An isoleucine near the end of the target's last strand lies where two helices of the starting binder meet it. The target is small ribosomal subunit protein uS10 from the Microgenomates group, and the binder is a helical miniprotein of 87 residues. Nothing here is measured experimentally: both the structures and the effects on binding are computational predictions.

Target sequence: MASGRLRVKLKSYDHRLIDEAAAKILDVAIATGVKIIGPIPLPTKRTLMSVIPASTRGVKNAQEHFEMLVHKRLIDIMDPTPRTIDSLSNLDLPAGVSIEIKM

Starting binder sequence: GRAARAIRKAIKKLNKYSKKYLKNGKKDDKKLEKKMIKTAEKAIAAALPPARRRAARRRLRRLLRRRRDLAQRLIAAQLILIIILIS

Predicted complex (target, then binder):
Amino acid sequence: MASGRLRVKLKSYDHRLIDEAAAKILDVAIATGVKIIGPIPLPTKRTLMSVIPASTRGVKNAQEHFEMLVHKRLIDIMDPTPRTIDSLSNLDLPAGVSIEIKM
Amino acid sequence: GRAARAIRKAIKKLNKYSKKYLKNGKKDDKKLEKKMIKTAEKAIAAALPPARRRAARRRLRRLLRRRRDLAQRLIAAQLILIIILIS
């Protein structure tokens, strides 16, 4: 039996979506009896976007700036079983959440 | 092993696609989806003997068919590879 850690990093521009996704992952881990650590909030990343809305095209100094915040959560699933992974693969996670997995 | 290394390499590529998904905001990016499927199928071929490849590819395709969002498809691809790794 391989001892290991499944590290799941969640990213989203919407904190409500990321918290929903984290809760669903936790429910699966609890239901399948594996040990988890997290969700740990990681530092929020700020991304600045500049756009010219179509409604103001051709207007002098019409450039608008938007601050986009990337929320992050970290979940460690310890010694995941094939049942845990299979249940995770069947989850219906909200759109707009990016997941990165590291073992 | 060689199989484990192929799986880990594929997961790293799938993580890069997850970053592109979030950056682009596109729910349905056909180019990125094609890269994702190719990466997952290549890893299956490298990690499994021929007898098990067909079943793994069928499982991948089934999970993808039930998902319209690219993020959900990326997760499914990664998790199938992880099942292979820990089996």

That isoleucine is the target's Ile101. Binder helix 1 runs beside its strand, with Asn15 and Ser18 hydrogen bonding to the target backbone, while helix 4 covers a hydrophobic patch formed by the target's Ile85, Leu88, Leu93, Ile99 and Ile101. Each round mutates the best design so far, called the reference, and is judged against it.

In round 1, S18M is predicted to make the binder bind much worse. Ser18 hydrogen bonds to the target's Ser98 and the backbone of Ile99, whereas the methionine variant cannot be placed reliably. A long side chain without a hydroxyl probably fits poorly where helix and strand come so close.

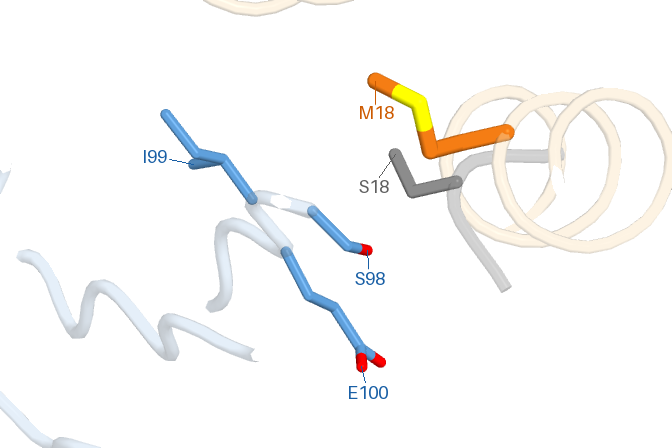
S18M beside the target's Ser98, Ile99 and Glu100, with the old side chain gray, the new one orange and target residues blue. Dashes in these pictures mark polar contacts in a single prediction; the discussion ignores those that don't recur across predictions.

Round 2 tests Q72L, and computed affinity falls below the reference. Gln72, in binder helix 4, hydrogen bonds to the target's Asp92 and the backbone of Leu93. Leucine still touches Leu93, but nonpolar contact apparently does not repay the lost bonds.

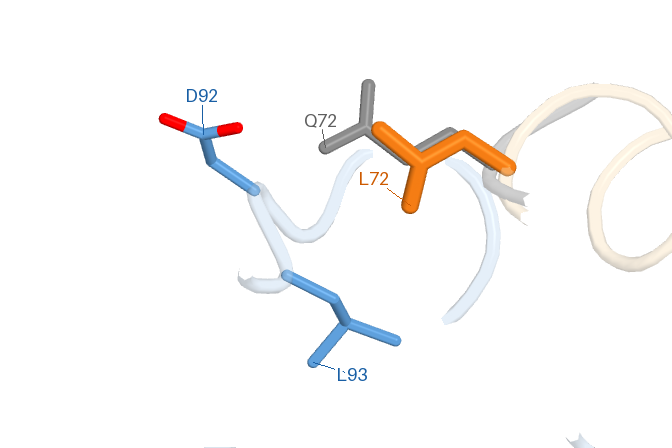
Q72L with the target's Asp92 and Leu93.

Round 3 brings Q72F, whose modelled consequence for complex formation is a loss. The ring cannot make glutamine's hydrogen bonds, and no dependable binding arrangement emerges. Together with leucine, this suggests that the position needs a polar group more than hydrophobic bulk.

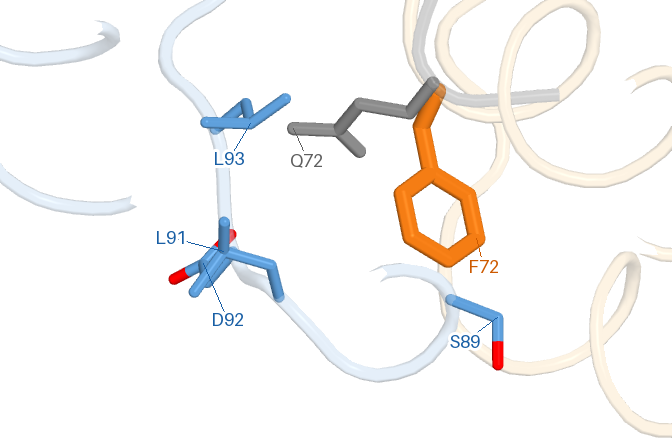
Q72F near the target's Ser89, Leu91, Asp92 and Leu93.

In round 4, S18Y/R67Y is expected to weaken binding. Along with Ser18 it replaces Arg67, a binder loop residue that hydrogen bonds to the backbone of the target's Ser89, Asn90 and Leu91. The resulting complex is too uncertain to interpret, and neither mutation can be blamed alone.

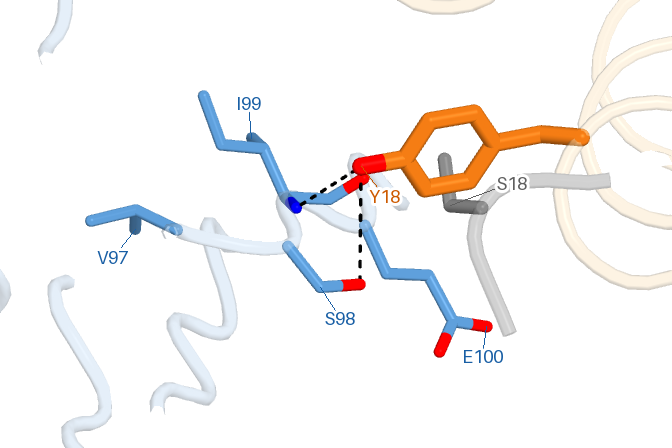
S18Y alongside target residues Val97 to Glu100.

For K26G, in round 5, predicted affinity rises, and the variant becomes the reference. Lys26, in a binder loop, has no lasting target contact, and glycine only grazes the target's Tyr13. Elsewhere, binder Leu22 gains a backbone hydrogen bond to Tyr13 and binder Leu63 meets the target's Ser89, while binder Ile83 leaves the target's Asp86. Glycine's flexibility may let the end of helix 1 settle more favorably.

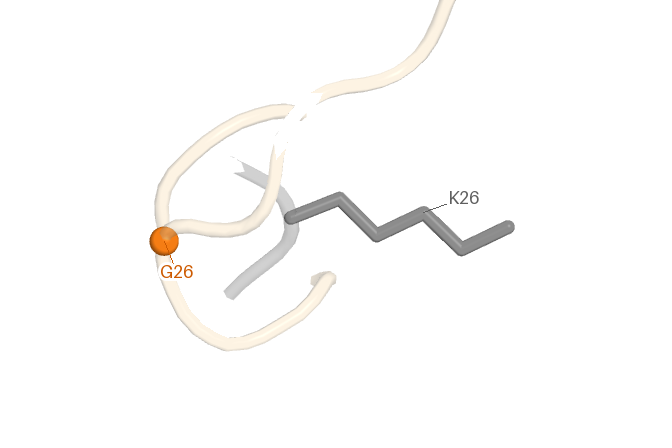
K26G, with the old binder laid onto the new pose and no target residue near enough to draw.

Round 6 introduces I86M, with about no difference to computed complex formation, so the reference stands. Ile86, at the end of binder helix 4, touches the target's Pro82 and Ile85, and methionine keeps only Ile85. Binder Tyr21 gains contact with the target's Ser98 as binder Leu63 loses Ser89, so the shifts may roughly cancel.

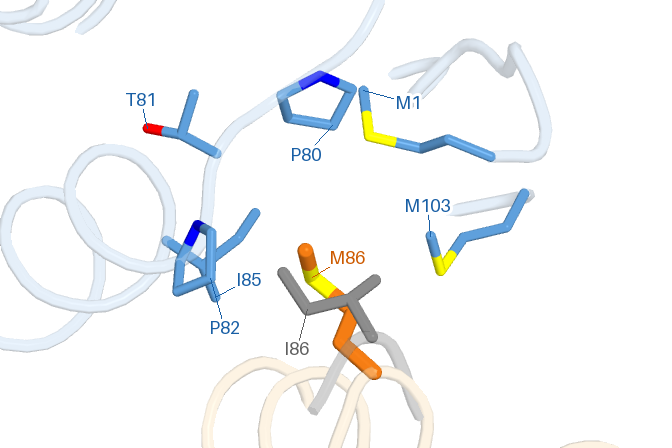
I86M amid the target's Thr81, Pro82, Ile85 and Met103.

In round 7, S18L/Y21Q makes predicted binding much worse. These helix 1 mutations remove the side chains that hydrogen bond to the target backbone at Ile99 and Gly96, and the binder finds no trustworthy placement. Losing neighboring anchors together is a plausible cause.

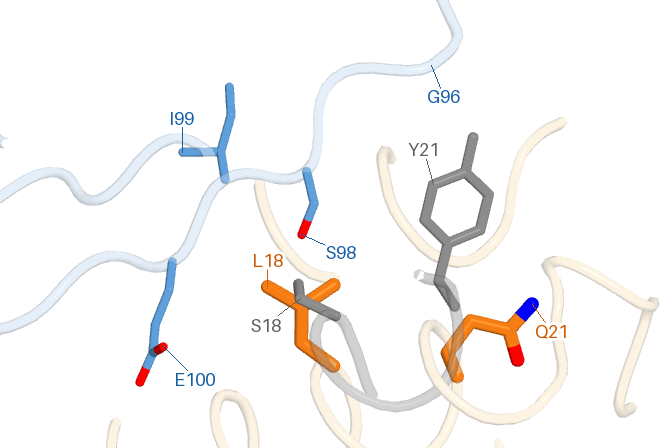
S18L/Y21Q facing the target's Gly96, Ser98, Ile99 and Glu100.

Round 8 tests S18N/R59A, and modelled affinity drops far below the reference. Asparagine preserves serine's bonds to the target's Ser98 and Ile99, while alanine in helix 3 abolishes the salt bridge from Arg59 to the target's Asp86. The missing charge pair is the visible suspect, but the larger residue at position 18 may carry its own cost.

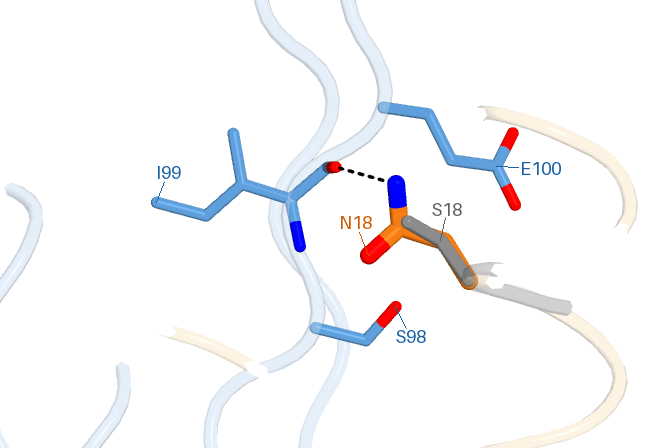
S18N next to the target's Ser98, Ile99 and Glu100.

With Y21S/R67A, in round 9, the expected effect on complex formation is a loss. The shortened side chains no longer reach the target backbone, which Tyr21 holds at Gly96 and Arg67 at Ser89 and Leu91. A new hydrogen bond from binder Ser18 to target Ser98 and a salt bridge from binder Arg68 to target Asp92 seem insufficient to compensate.

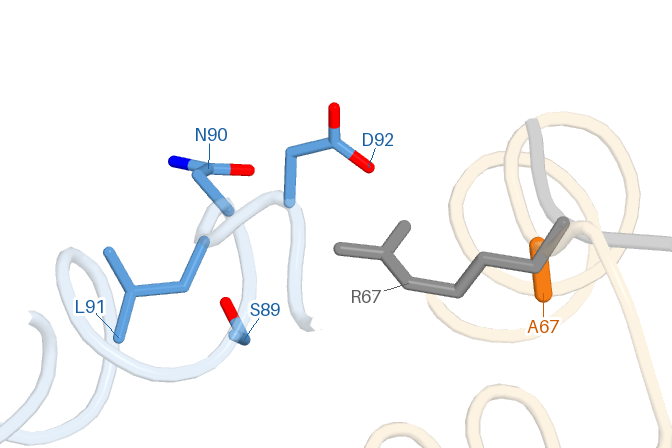
R67A opposite target residues Ser89 to Asp92.

In round 10, G25I/I82M is predicted to weaken binding greatly. Gly25, in a binder loop, only brushes the target, whereas isoleucine presses against its Tyr13 and Gly96. In helix 4, methionine keeps Ile82's contacts with the target's Leu6, Ile101 and Met103 but trades Ile85 for Lys102. A strained loop or a poorer hydrophobic fit could be responsible; the contacts do not settle which.

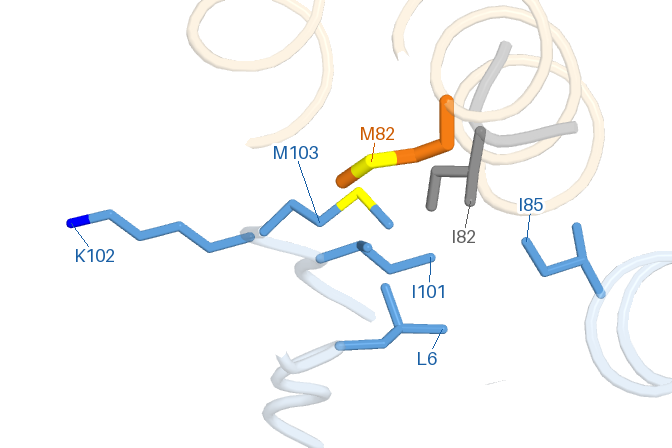
I82M among the target's Leu6, Ile85, Ile101, Lys102 and Met103.

For I83Y, in round 11, computed affinity increases, and the mutation joins K26G in the reference. From helix 4, Ile83 touches only the target's Ile85, while tyrosine also reaches Pro82. Aromatic rings often lie favorably against proline, which may explain the gain. The binder's Arg59 and Gln78 also acquire hydrogen bonds to the target's Ser89 and Ile99 backbone, respectively.

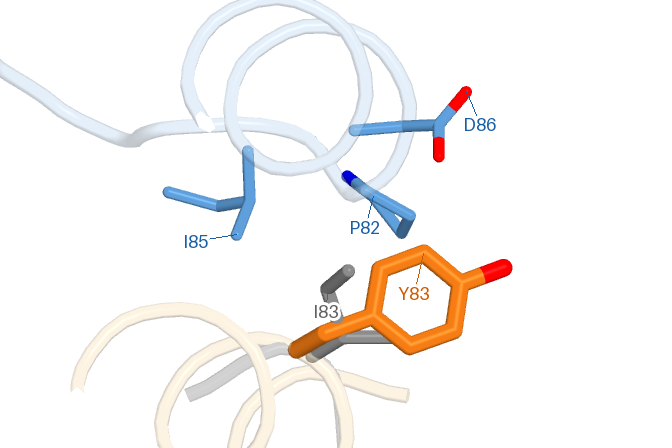
I83Y with the target's Pro82, Ile85 and Asp86.

Round 12 introduces I11Y, and the modelled result for complex formation is a large loss. Ile11, in binder helix 1, scarcely reaches the target's Ile101. Tyrosine lies against the target's Lys102 and hydrogen bonds to the backbone of Met103. These contacts do not explain the loss, a reminder that added interactions need not improve a design.

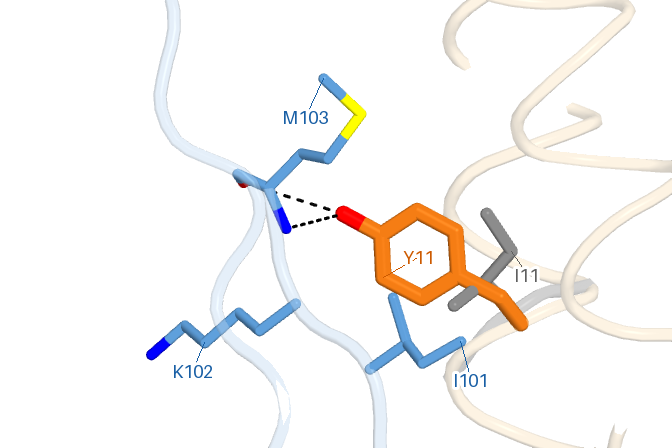
I11Y near the target's Ile101, Lys102 and Met103.

In round 13, D69L/I75F is expected to make the binder bind better, and both mutations are carried forward. Loop residue 69 touches the target's Ala95 before and after, but sheds its charge. In helix 4, phenylalanine retains the target's Leu93 and Ile99 and adds Leu88 and Ile101, while binder Tyr21 regains its bond to the target's Gly96. Fuller coverage of the hydrophobic patch is an appealing explanation, though neither mutation is tested alone.

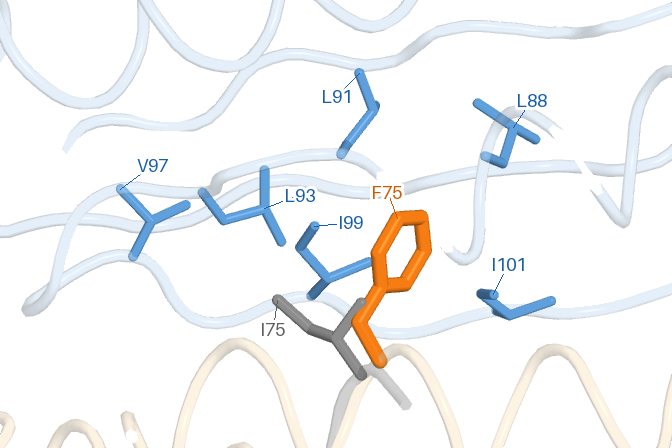
I75F amid the target's Leu88, Leu93, Ile99 and Ile101.

Round 14 tests Q78K; predicted affinity roughly matches the reference, which is kept. Like glutamine, lysine reaches from helix 4 to hydrogen bond with the target's Ile99 backbone and rest against Ile101. A long side chain tipped with a hydrogen bond donor appears sufficient here.

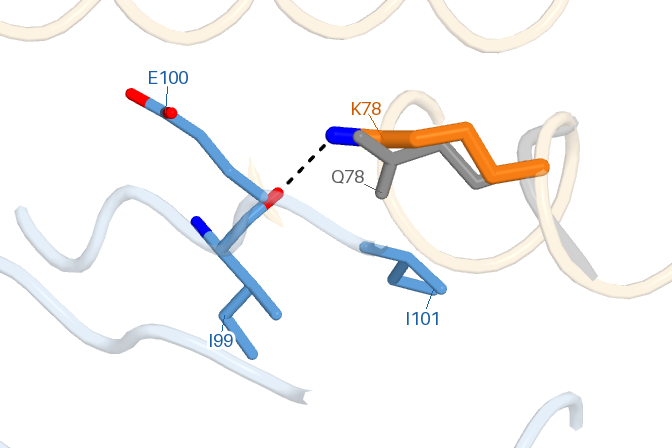
Q78K beside the target's Ile99, Glu100 and Ile101.

With L69N/R73V, in round 15, computed complex formation is essentially unchanged, and neither mutation is adopted. Asparagine keeps the contact with the target's Ala95 and adds a hydrogen bond to the Leu93 backbone, but binder Arg67 lets go of the target's Asn90, perhaps offsetting it. Position 73, in helix 4, makes no persistent target contact as arginine or valine.

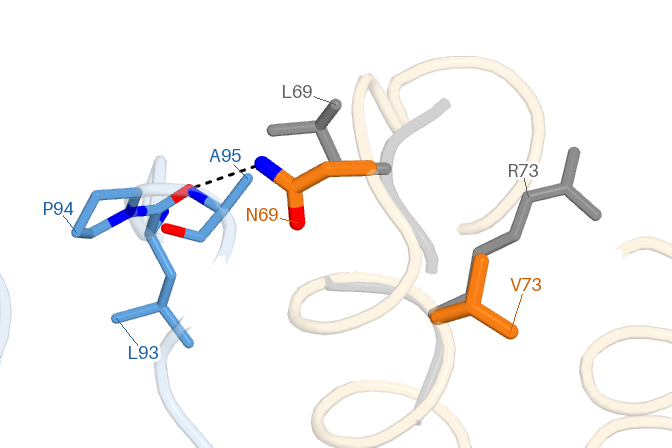
L69N/R73V with the target's Leu93, Pro94 and Ala95.

In round 16, S18L alone is predicted to worsen binding. Leucine touches the target's Glu100 but gives up serine's bonds to Ser98 and Ile99. Binder Lys19 gains a salt bridge to Glu100, while binder Tyr21 loses the target's Gly96. Extra bulk at position 18 seems to disturb how helix 1 sits along the strand.

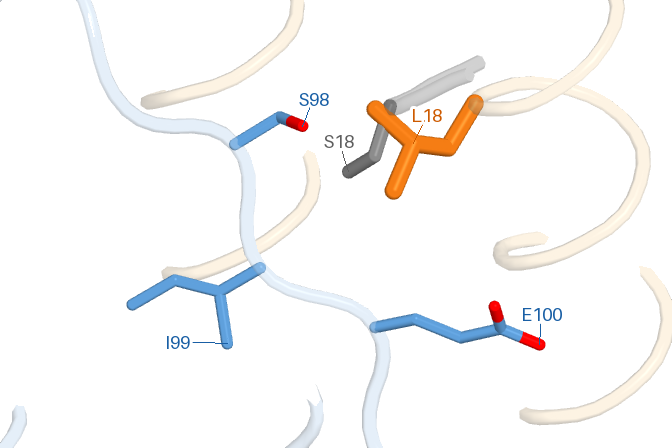
S18L facing the target's Ser98, Ile99 and Glu100.

For L22D/I82F, in round 17, modelled affinity falls sharply. Leu22, in helix 1, nestles against the target's Lys11, Ser12, Tyr13 and Ser98; aspartate instead forms a salt bridge to Lys11 and a hydrogen bond to Ser98. Phenylalanine at 82 exchanges the target's Ile101 for Pro80. The binder's Ser18 and Tyr21 also lose their hydrogen bonds, suggesting a wider displacement that either mutation could cause.

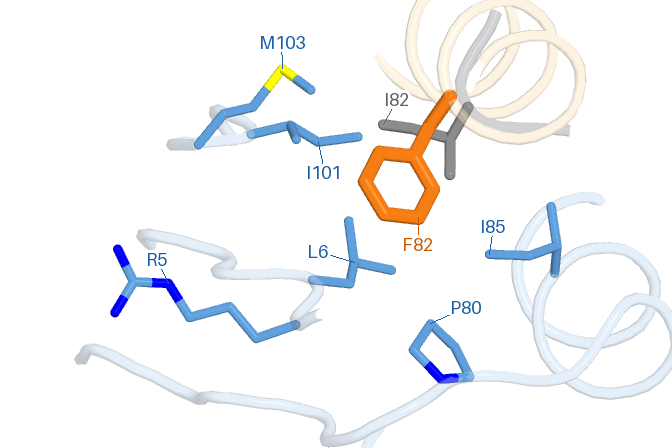
I82F among the target's Leu6, Pro80, Ile85, Ile101 and Met103.

The best design overall is the reference from round 13, K26G/D69L/I75F/I83Y. It is predicted to bind far better than the starting binder, and its interface is modelled with confidence.

Final binder sequence: GRAARAIRKAIKKLNKYSKKYLKNGGKDDKKLEKKMIKTAEKAIAAALPPARRRAARRRLRRLLRRRRLLAQRLFAAQLILIYILIS

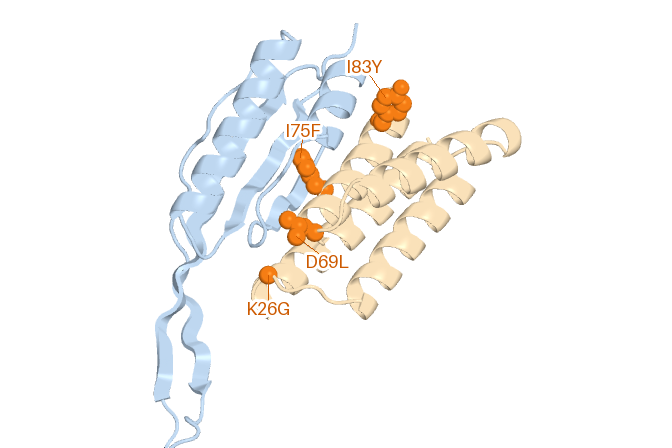
The whole final complex, with the target pale blue, the binder pale orange and side chains that differ from the start as orange spheres.

Against this target, the predictions favor a well covered hydrophobic patch bordered by hydrogen bonds to the target backbone. Binder helix 4 supplies the cover through Phe75, Leu79, Ile82 and Ile86, with an aromatic ring at 83 against the target's Pro82. The binder's polar anchors are Asn15, a small serine at 18, Tyr21, Arg67, Gln72 and a long donor such as glutamine or lysine at 78. The favored design also has glycines at loop positions 25 and 26, a hydrophobic Leu22, and Arg59 opposite the target's Asp86, while binder positions 69 and 73 appear more tolerant.

The predictions disfavor enlarging the binder's Ser18, making Gln72 hydrophobic or placing tyrosine at 11. They also count against replacing its Tyr21, Leu22, Gly25, Arg59, Arg67 or Ile82, although that evidence comes only from paired mutations.